# Reading an antibody interface with a stress responsive protein

The target is a stress responsive protein from Chloroflexota, or possibly one domain of it. Its site combines a helical face with a neighbouring strand and nearby loops. The binder is an antibody Fv, made of heavy-chain and light-chain variable domains.

Target sequence: MIQHIVLFRLNESVDDLLVSDLMANFEALPAAIPEIEHLEVARDIVGRPVSCHFGLVSRFADREALQRYQAHPVHVAAFERTKAHLDHMLVLDYELEA

Starting design: VH: EVQLQESGAELMKPGASVKISCKATGYYLTDLFMEWIKQRPGHSLEWIGEIFPQMGFMYYNEKVKGKVTFTADASSNTAYMQLSSLTSEDSAVYYCARLKSRSNYWGQGTTLTVSS VL: DIELTQSPATLSVTPGDSVSLSCRASQSVSKSLHWYQQKSHESPRLLIKYGKKLDSGIPSRFSGSGSGTDFTLSINSVETEDFGVYFCQQNYKDPYTFGGGTKLDIK

Predicted structure:
């Protein structure tokens, strides 16, 4: 099982309503993408200078499922909305013990 | 200091291919999206597309699919745009730009002239 | 594609005049609309982001308003260095698009 974690830091001019709209696009993914074993979309609550604005914690059966997820049109559309506002993005992928 | 330095002006014949470079200094090119913008004389700006080298993402305007290819070389911190099968419609100034961060940076532009 | 229609195409003014430039989107872009200035033989310069936020170093005589489909760039008391072409740009949906521009000329 693969854990896929993505952290989004957005442009400082992005407001909370836009952050909520971007998060909602990802929250809709499990209904459309069967490869998603688990998806959590979470907003940062502390707001440090090093903090992201929101992130994804997701799980996939294997690397091939992760690749199909990333190429899925619904995921591509959700990421398209977010990528316009990115200041920085970090990704962590690792194997979970099943 | 962030700077984007493009390659020099190009004079090309129809049917040829050209590769325009954009060297970044002051940051790692691989960490963010690089945009490519076309401007024909007396016309508005046209978004060609973008590359996110770290993730291997390339997004192209549908109007230029099959004509344009983006690449990047992390070791030289340089992005490239290749245009193939050149026509007079490709004559324009081409910009590389970093548009998606708190700071907005543009290359100086590369003038491409395609003439018979 | 989201079409951005700018008006007027050209605006002739005297330094000291105040002006408003319009950008209309063919569908809602929410607040994802940005304004650029381009002077002759120069690269574009970002002025306003997300409809109303001044970019760093931009004079306060520039302001932006609007959301959804109708956006306005205002210049209070135009200065001689403000002459050039102004573009709006949306990044709400791929492909990103620019308006046709408004040329601000000296009268």
């Amino acid at each position: 099982m693969i854990q896929h974690i993505v952290l989004f830091r957005l442009n400082e001019s992005v407001d909370d309503l836009l952050v909520s709209d971007l998060m909602a696009n990802f929250e809709a993914l499990p209904a459309a993408i069967p490869e998603i074993e688990h998806l959590e979309v979470a907003r940062d609550i502390v707001g440090r200078p090093v903090s992201c604005h929101f992130g994804l914690v997701s799980r996939f059966a294997d690397r091939e499922a992760l690749q199909r997820y990333q190429a899925h049109p619904v995921h591509v559309a959700a990421f398209e909305r977010t990528k316009a506002h990115l200041d920085h993005m970090l990704v962590l992928d690792y194997e979970l013990e099943a | 200091e962030v700077q984007l330095q493009e390659s020099g002006a190009e004079l090309m014949k129809p049917g040829a291919s050209v590769k325009i470079s954009c060297k970044a200094t002051g940051y790692y090119l691989t960490d963010l999206f690089m945009e490519w913008i076309k401007q024909r004389p007396g016309h508005s700006l046209e978004w060609i597309g973008e590359i996110f080298p770290q993730m291997g993402f390339m997004y192209y305007n549908e109007k230029v699919k099959g004509k344009v290819t983006f690449t990047a070389d992390a070791s030289s911190n340089t992005a490239y745009m290749q245009l193939s099968s050149l026509t007079s419609e490709d004559s324009a100034v081409y910009y590389c730009a970093r548009l998606k961060s708190r700071s907005n940076y543009w290359g100086q532009g590369t003038t491409l002239t395609v003439s018979s | 594609d989201i079409e951005l229609t700018q008006s007027p195409a050209t605006l002739s003014v005297t330094p000291g005049d105040s002006v408003s430039l319009s950008c209309r989107a063919s569908q809602s872009v929410s607040k994802s609309l940005h304004w650029y200035q381009q002077k002759s033989h120069e690269s574009p310069r970002l002025l306003i982001k997300y409809g109303k936020k001044l970019d760093s170093g931009i004079p306060s005589r520039f302001s932006g308003s609007g959301s959804g489909t109708d956006f306005t760039l205002s210049i209070n008391s135009v200065e001689t260095e403000d002459f050039g072409v102004y573009f709006c740009q949306q990044n709400y949906k791929d492909p990103y698009t620019f308006g046709g521009g408004t040329k601000l000329d000296i009268k």

All structures and binding outcomes here are computational estimates, and none has been measured. Numbering is sequential along each chain, without an antibody scheme. Each mutant is built from the running best, initially the starting design, and compared with it.

## CDR-H3 and CDR-L3

Problem: Heavy-chain Ser101 only grazes target Asn11, Leu86 and Asp87. Up, down or flat: how does Ser101→Gly affect predicted binding?

Solution: Up, by a large margin. The glycine backbone hydrogen-bonds to target Asn11 and the backbone of target Leu86. Lacking a side chain, glycine probably lets the loop settle closer. This mutant becomes the running best.

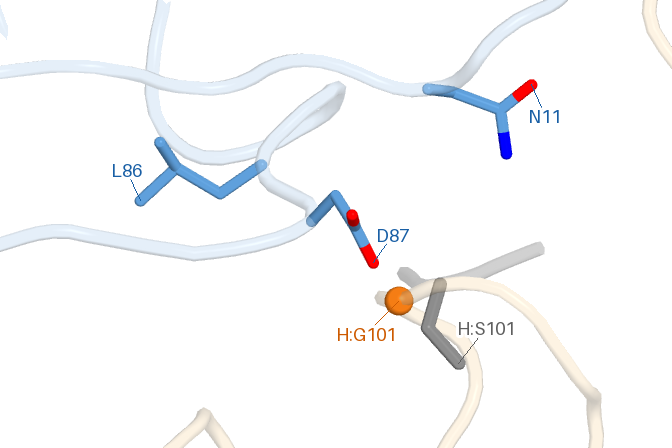
Heavy-chain Ser101→Gly beside target Asn11, Leu86 and Asp87, with the old side chain gray, the new residue orange and the target's residues blue. Dashes in these pictures mark polar contacts in a single prediction; the discussion ignores those that don't recur across predictions.

Problem: Heavy-chain Lys100 lies against target Lys83 and Ala84. Light-chain Asp94 forms a salt bridge with target Lys83 and touches like-charged target Glu80. Consider Lys100→Arg with Asp94→Ser. Does the pair raise, lower or preserve binding?

Solution: It lowers predicted binding sharply. No reliable bound arrangement emerges, and neither replacement can be blamed alone.

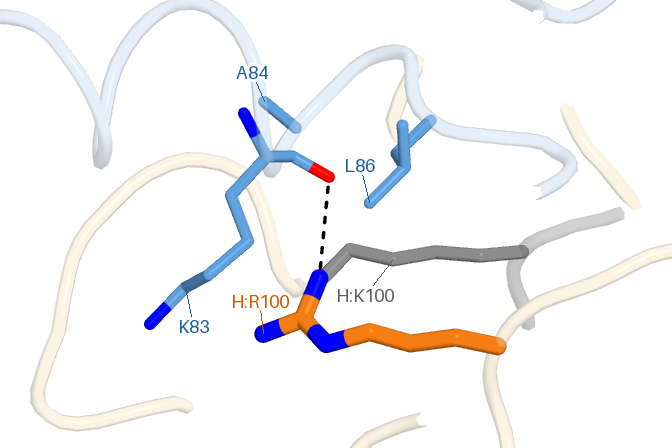
Heavy-chain Lys100→Arg with target Lys83, Ala84 and Leu86.

Problem: Light-chain Asn91 hydrogen-bonds to the backbone of target Ala84, and light-chain Tyr96 to target Lys83. Both rest against that alanine. Weaker or stronger: the binder with Asn91→Asp and Tyr96→Ser?

Solution: Much weaker, by prediction, and its placement is uncertain. Adding a charge while removing a ring may disrupt the fit against the helix.

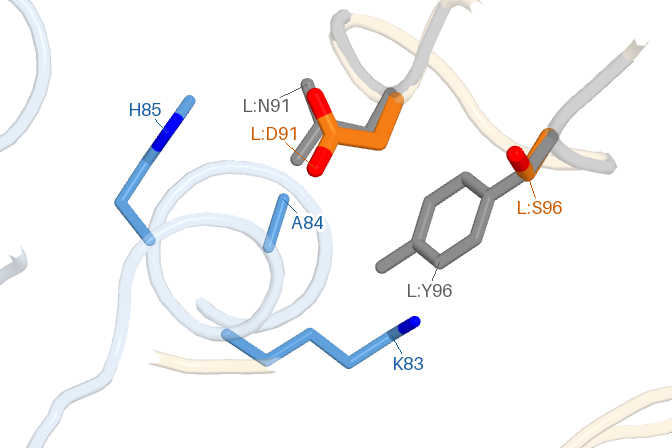
Light-chain Asn91→Asp and Tyr96→Ser, overlaid on the earlier pose, with target Lys83, Ala84 and His85.

Problem: Heavy-chain Lys100 touches target Ala84 and like-charged target Lys83. Is there any binding benefit from Lys100→Arg alone?

Solution: None: it is a predicted liability. Arginine hydrogen-bonds to the target backbone at Lys83 and Leu86, but the binder shifts, and heavy-chain Gly101 and Arg102 lose their backbone hydrogen bonds to the target. The bulkier tip apparently displaces its own loop.

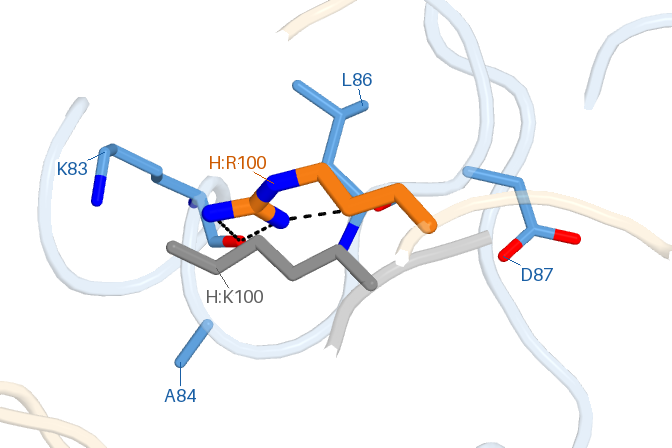
Heavy-chain Lys100→Arg with target Lys83, Ala84, Leu86 and Asp87.

## Around the helical face

Problem: Heavy-chain Phe33 presses against target Phe79 and Lys83. Could you tell whether the Phe33→Ile mutant loses or gains affinity?

Solution: It loses predicted affinity. Isoleucine only brushes target Lys83 and Leu86, and heavy-chain Gly101 loses its bond to the latter. Despite new contacts nearby, a shorter, branched side chain seems a poor substitute for the broad ring.

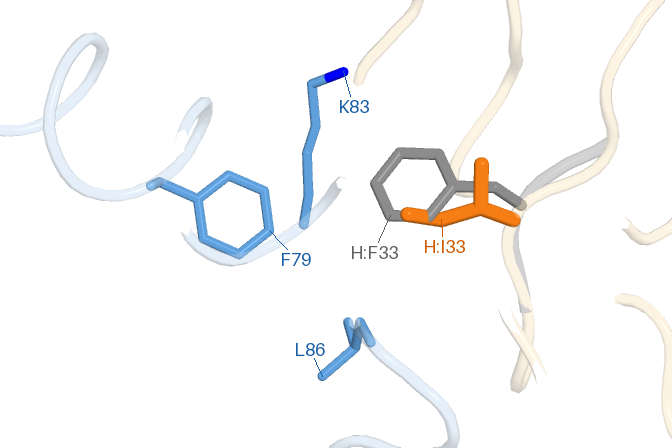
Heavy-chain Phe33→Ile with target Phe79, Lys83 and Leu86.

Problem: Light-chain Asn91 bonds to the backbone of target Ala84, while light-chain Asp94 meets target Glu80 and Lys83. Up, down or flat: where does binding go with Asn91→Ile and Asp94→Phe?

Solution: Far down in the prediction, which offers no dependable pose. These hydrophobic side chains cannot supply the hydrogen bond or salt bridge, a plausible cause, though their effects are not separated.

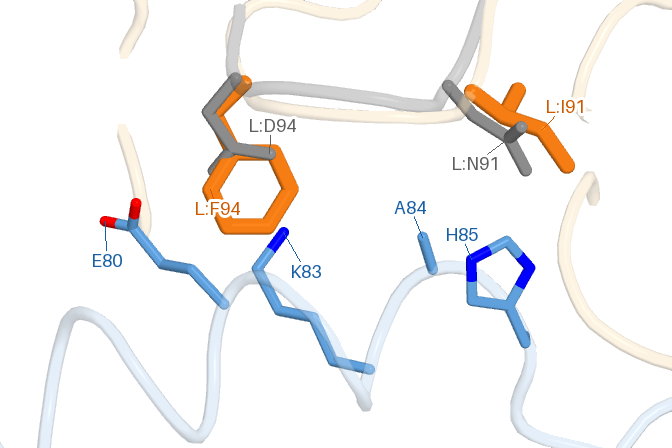
Light-chain Asn91→Ile and Asp94→Phe, overlaid on the earlier pose, with target Glu80, Lys83, Ala84 and His85.

Problem: Heavy-chain Phe33 covers target Phe79 and Lys83, and heavy-chain Phe52 just reaches target Met89. Consider Phe33→Val with Phe52→Ser. Is binding raised, lowered or preserved?

Solution: Predicted binding is greatly lowered, with no trustworthy placement of the binder. Removing both rings probably strips away too much hydrophobic surface.

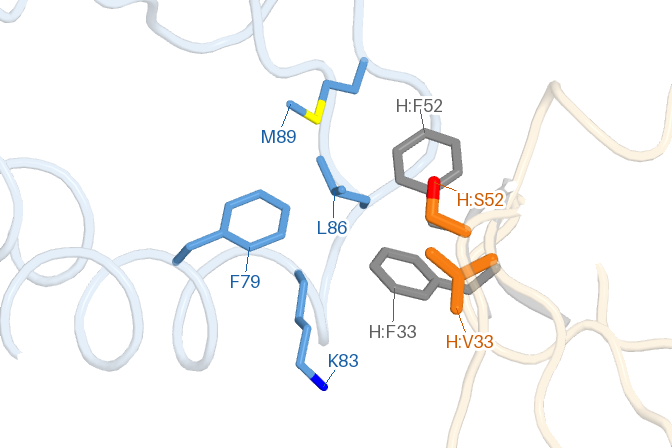
Heavy-chain Phe33→Val and Phe52→Ser, overlaid on the earlier pose, with target Phe79, Lys83, Leu86 and Met89.

Problem: Heavy-chain Phe52 makes only glancing contact with target Met89. Weaker or stronger: the binder with Phe52→Ile alone?

Solution: Far weaker, as modelled. Isoleucine packs against target Phe79 and Lys83, but heavy-chain Phe33 loses that lysine and heavy-chain Gly101 loses its bond to target Asn11. The ring may position its neighbours, so light contact need not mean a residue is dispensable.

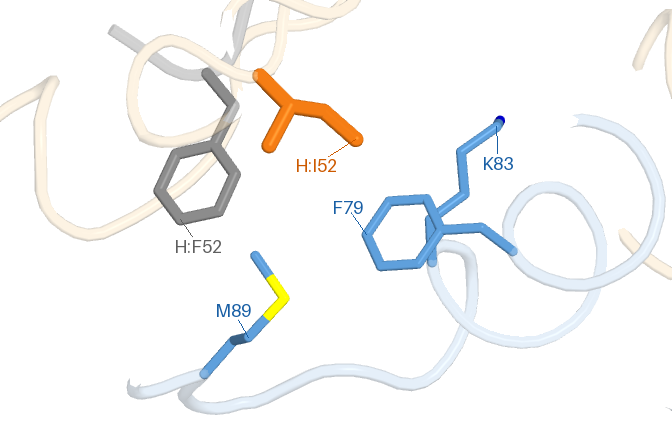
Heavy-chain Phe52→Ile with target Phe79, Lys83 and Met89.

## CDR-L3 and the surrounding surface

Problem: Heavy-chain Leu32 skims target Leu86 and Asp87. Light-chain Asp94 pairs with target Lys83 beside target Glu80. Is there any binding benefit from Leu32→Gly with Asp94→Glu?

Solution: None: predicted binding falls. Glutamate keeps the salt bridge and adds a backbone hydrogen bond to target Glu80, whose like charge remains close. The new glycine scarcely reaches target Asp87. Heavy-chain Tyr59 loses packing on the helix and heavy-chain Gly101 its bond to target Leu86, which may explain the decline, though either replacement could be responsible.

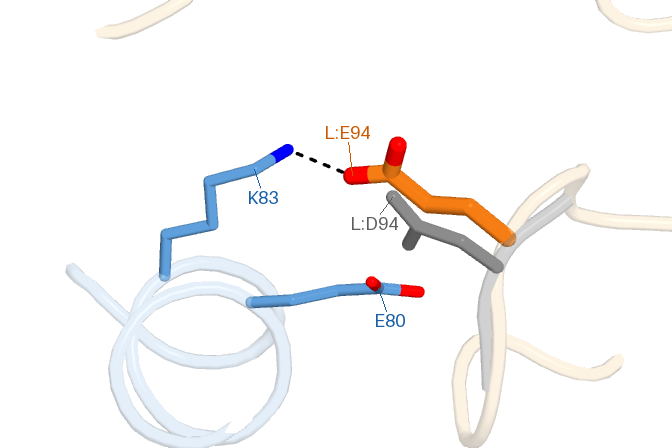
Light-chain Asp94→Glu with target Glu80 and Lys83.

Problem: Light-chain Lys49, in the framework, grazes target Asn11, Glu12 and Ser13. Light-chain Asn91 bonds to the backbone of target Ala84. Does Lys49→Asn with Asn91→Tyr lose or gain affinity relative to the running best?

Solution: It loses a great deal of predicted affinity. The new asparagine has no lasting target contact, and the tyrosine hardly meets target Ala84. Heavy-chain Gly101 and Arg102 lose their backbone bonds to the target, suggesting a disturbance that spreads between chains.

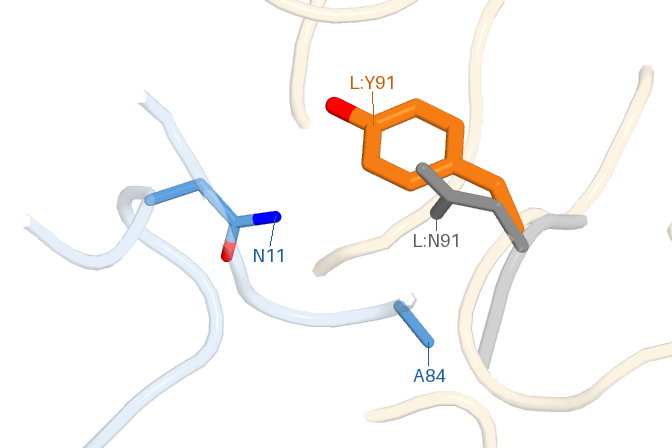
Light-chain Asn91→Tyr, with the old binder overlaid on the new pose, beside target Asn11 and Ala84.

Problem: Light-chain Ser32 lightly touches target His85, and light-chain Asp94 meets target Glu80 and Lys83. Up, down or flat: how do Ser32→Val and Asp94→Ser together affect binding?

Solution: Up, by prediction, and both replacements carry forward. Valine packs against target Ala84. Serine gives up the salt bridge but hydrogen-bonds to target Glu80, and heavy-chain Arg102 gains packing on target Asn11 and Asp87. Added packing and relief of charge repulsion could each contribute.

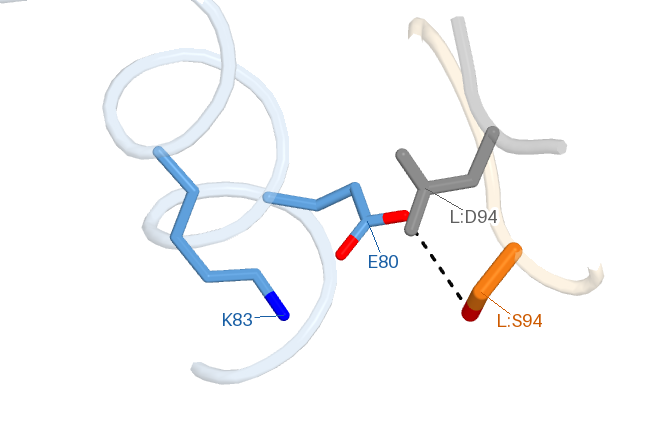
Light-chain Asp94→Ser with target Glu80 and Lys83.

Problem: Light-chain Asn91 now only brushes target Ala84. Consider Asn91→Lys. Does it raise, lower or preserve binding?

Solution: It lowers predicted binding. Lysine makes similarly faint contact, while heavy-chain Gly101 loses its hydrogen bonds and heavy-chain Lys100 its packing on target Lys83. A longer, charged side chain may unsettle CDR-H3.

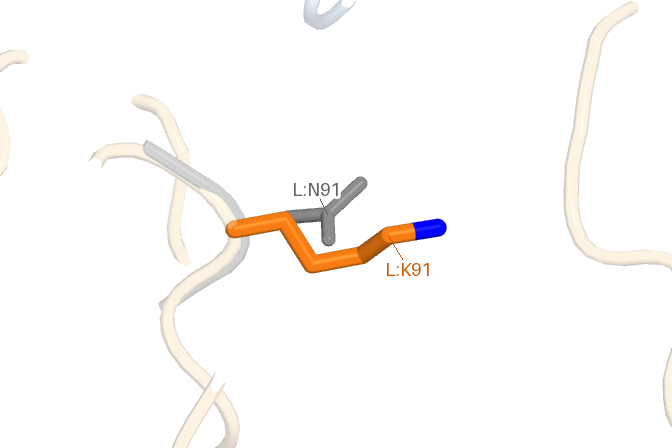
Light-chain Asn91→Lys, with no target residue close enough to draw.

Problem: Heavy-chain Leu32 now rests on target Leu86, and light-chain Ser94 hydrogen-bonds to target Glu80. Weaker or stronger: the binder with Leu32→Met and Ser94→Asp?

Solution: Stronger, as computed, making this the running best. Methionine packs against target Asp87, and aspartate restores the salt bridge to target Lys83. Heavy-chain Phe52 reaches target Phe79, and heavy-chain Gln54 bonds to the backbone of target Met89. Flexible methionine may improve the fit along the strand, but its effect is not isolated. Light-chain position 94 has changed in both directions within improved mutants, so neither serine nor aspartate is shown to be superior.

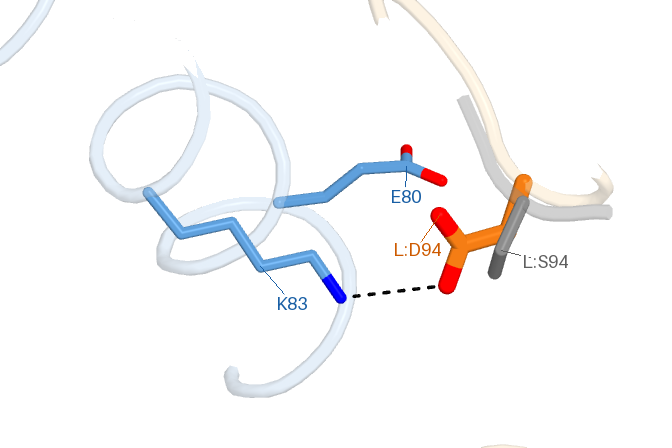
Light-chain Ser94→Asp with target Glu80 and Lys83.

## Across the interface, from CDR-H2 to CDR-L2

Problem: Heavy-chain Phe57 lies against target Gln70 and Phe79. Is there any binding benefit from Phe57→Met?

Solution: None: expected binding drops. Methionine keeps only target Phe79, and heavy-chain Phe52, Gln54 and Met55 lose contacts too. The rigid ring likely helps seat CDR-H2.

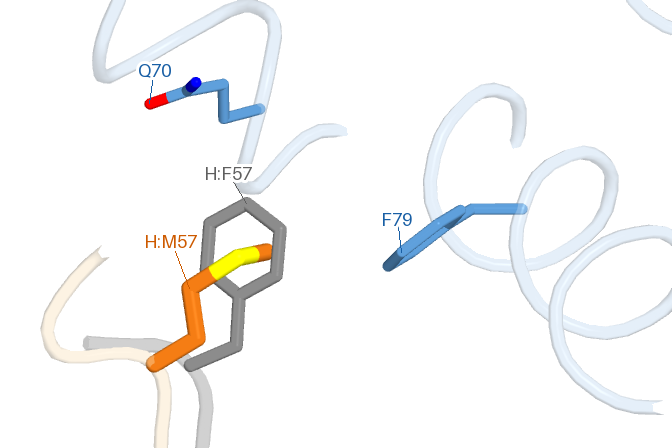
Heavy-chain Phe57→Met with target Gln70 and Phe79.

Problem: Heavy-chain Lys100 still leans on target Lys83. In this changed background, does Lys100→Arg lose or gain affinity?

Solution: It loses predicted affinity heavily. Arginine bonds to the backbone of target Lys83 but sits near its positive charge. Heavy-chain Gly101 again loses its bond to target Asn11, supporting the idea that arginine displaces the loop.

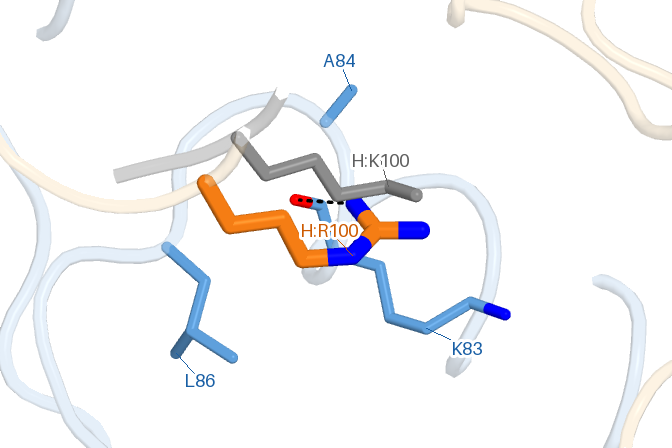
Heavy-chain Lys100→Arg with target Lys83, Ala84 and Leu86.

Problem: Heavy-chain Tyr59 rests on target Val76, and light-chain Asn91 grazes target Ala84. Up, down or flat: what happens to binding with Tyr59→Asp and Asn91→Trp?

Solution: Predicted binding goes steeply down, and no convincing complex forms. A charge facing a hydrophobic partner, crowding by tryptophan, or both could be responsible.

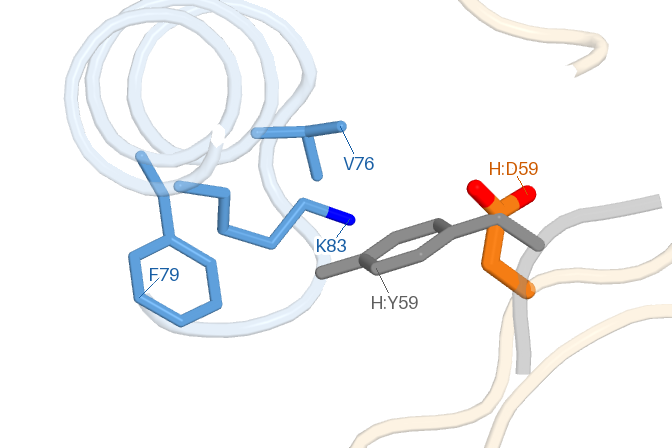
Heavy-chain Tyr59→Asp with target Val76, Phe79 and Lys83.

Problem: Heavy-chain Met58 has no consistent contact with the target. Consider Met58→Ile. Does it raise, lower or preserve binding?

Solution: It lowers modelled binding. Isoleucine also lacks a steady partner, so direct contacts do not explain this. Heavy-chain Phe52, Gln54 and Phe57 lose contacts, perhaps because branching near the backbone reshapes CDR-H2.

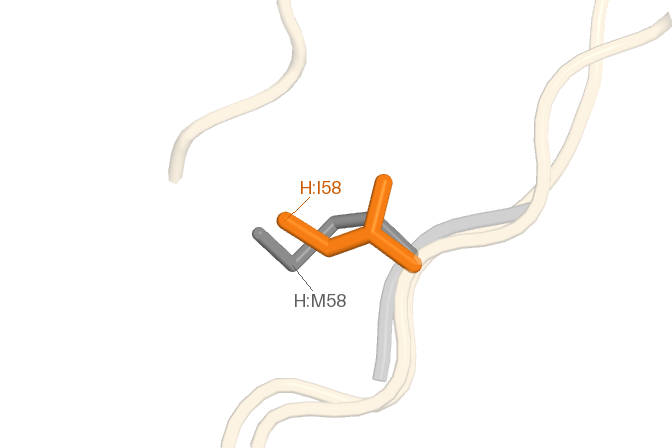
Heavy-chain Met58→Ile, with no target residue close enough to draw.

Problem: Light-chain Tyr50 packs against target Ser13 and His85, and hydrogen-bonds to target Asn11 and the backbone of target Ala84. Weaker or stronger: the binder with Tyr50→Phe?

Solution: Much weaker, by prediction. Phenylalanine lies against target Asn11, Glu12 and Ser13, without the hydrogen bonds. Only the hydroxyl is removed, so it probably anchors the ring between the target's loop and helix.

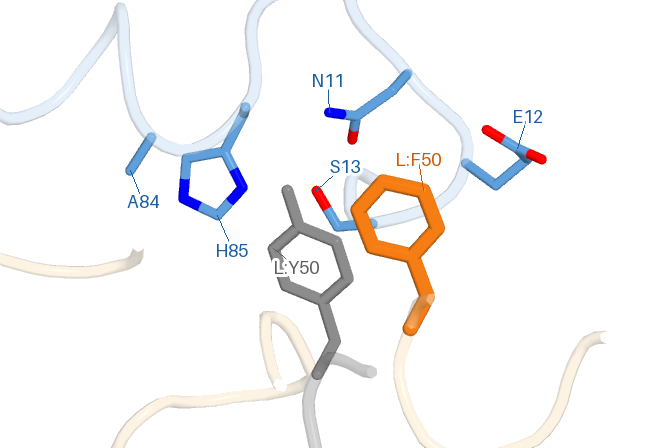
Light-chain Tyr50→Phe with target Asn11, Glu12, Ser13, Ala84 and His85.

## The whole interface

The best design overall carries heavy-chain Leu32→Met, heavy-chain Ser101→Gly and light-chain Ser32→Val, with light-chain Asp94 restored. It is predicted to bind far better than the start, through a confidently modelled interface.

Final design: VH: EVQLQESGAELMKPGASVKISCKATGYYLTDMFMEWIKQRPGHSLEWIGEIFPQMGFMYYNEKVKGKVTFTADASSNTAYMQLSSLTSEDSAVYYCARLKGRSNYWGQGTTLTVSS VL: DIELTQSPATLSVTPGDSVSLSCRASQSVSKVLHWYQQKSHESPRLLIKYGKKLDSGIPSRFSGSGSGTDFTLSINSVETEDFGVYFCQQNYKDPYTFGGGTKLDIK

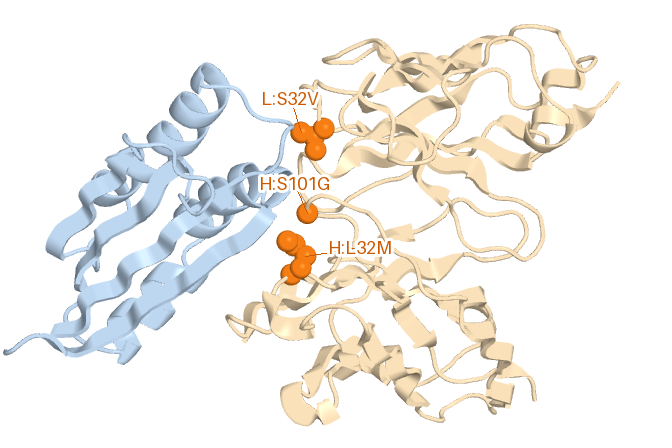
The final complex, with the target pale blue, the binder pale orange and side chains that differ from the start as orange spheres.

Near target Asn11 and Leu86, the predictions favor close backbone contact through glycine at heavy-chain 101, with lysine at heavy-chain 100. Around target Phe79, they favor aromatic rings at heavy-chain 33, 52 and 57. Between target Asn11 and Ala84, they favor the hydroxyl of light-chain Tyr50.

Along the helix, the favored designs keep asparagine at light-chain 91 and a short polar side chain, aspartate or serine, at light-chain 94. Heavy-chain Glu50, never varied, forms a salt bridge with target Lys83. Heavy-chain Met32 and light-chain Val32 are favored together, though neither is tested alone.

The predictions argue against arginine at heavy-chain 100, isoleucine at heavy-chain 58, removal of the aromatic rings and, mostly from paired replacements, bulky or charged residues at light-chain 91. They also favor preserving the backbone hydrogen bonds of CDR-H3: mutants that trade these for new contacts fare worse.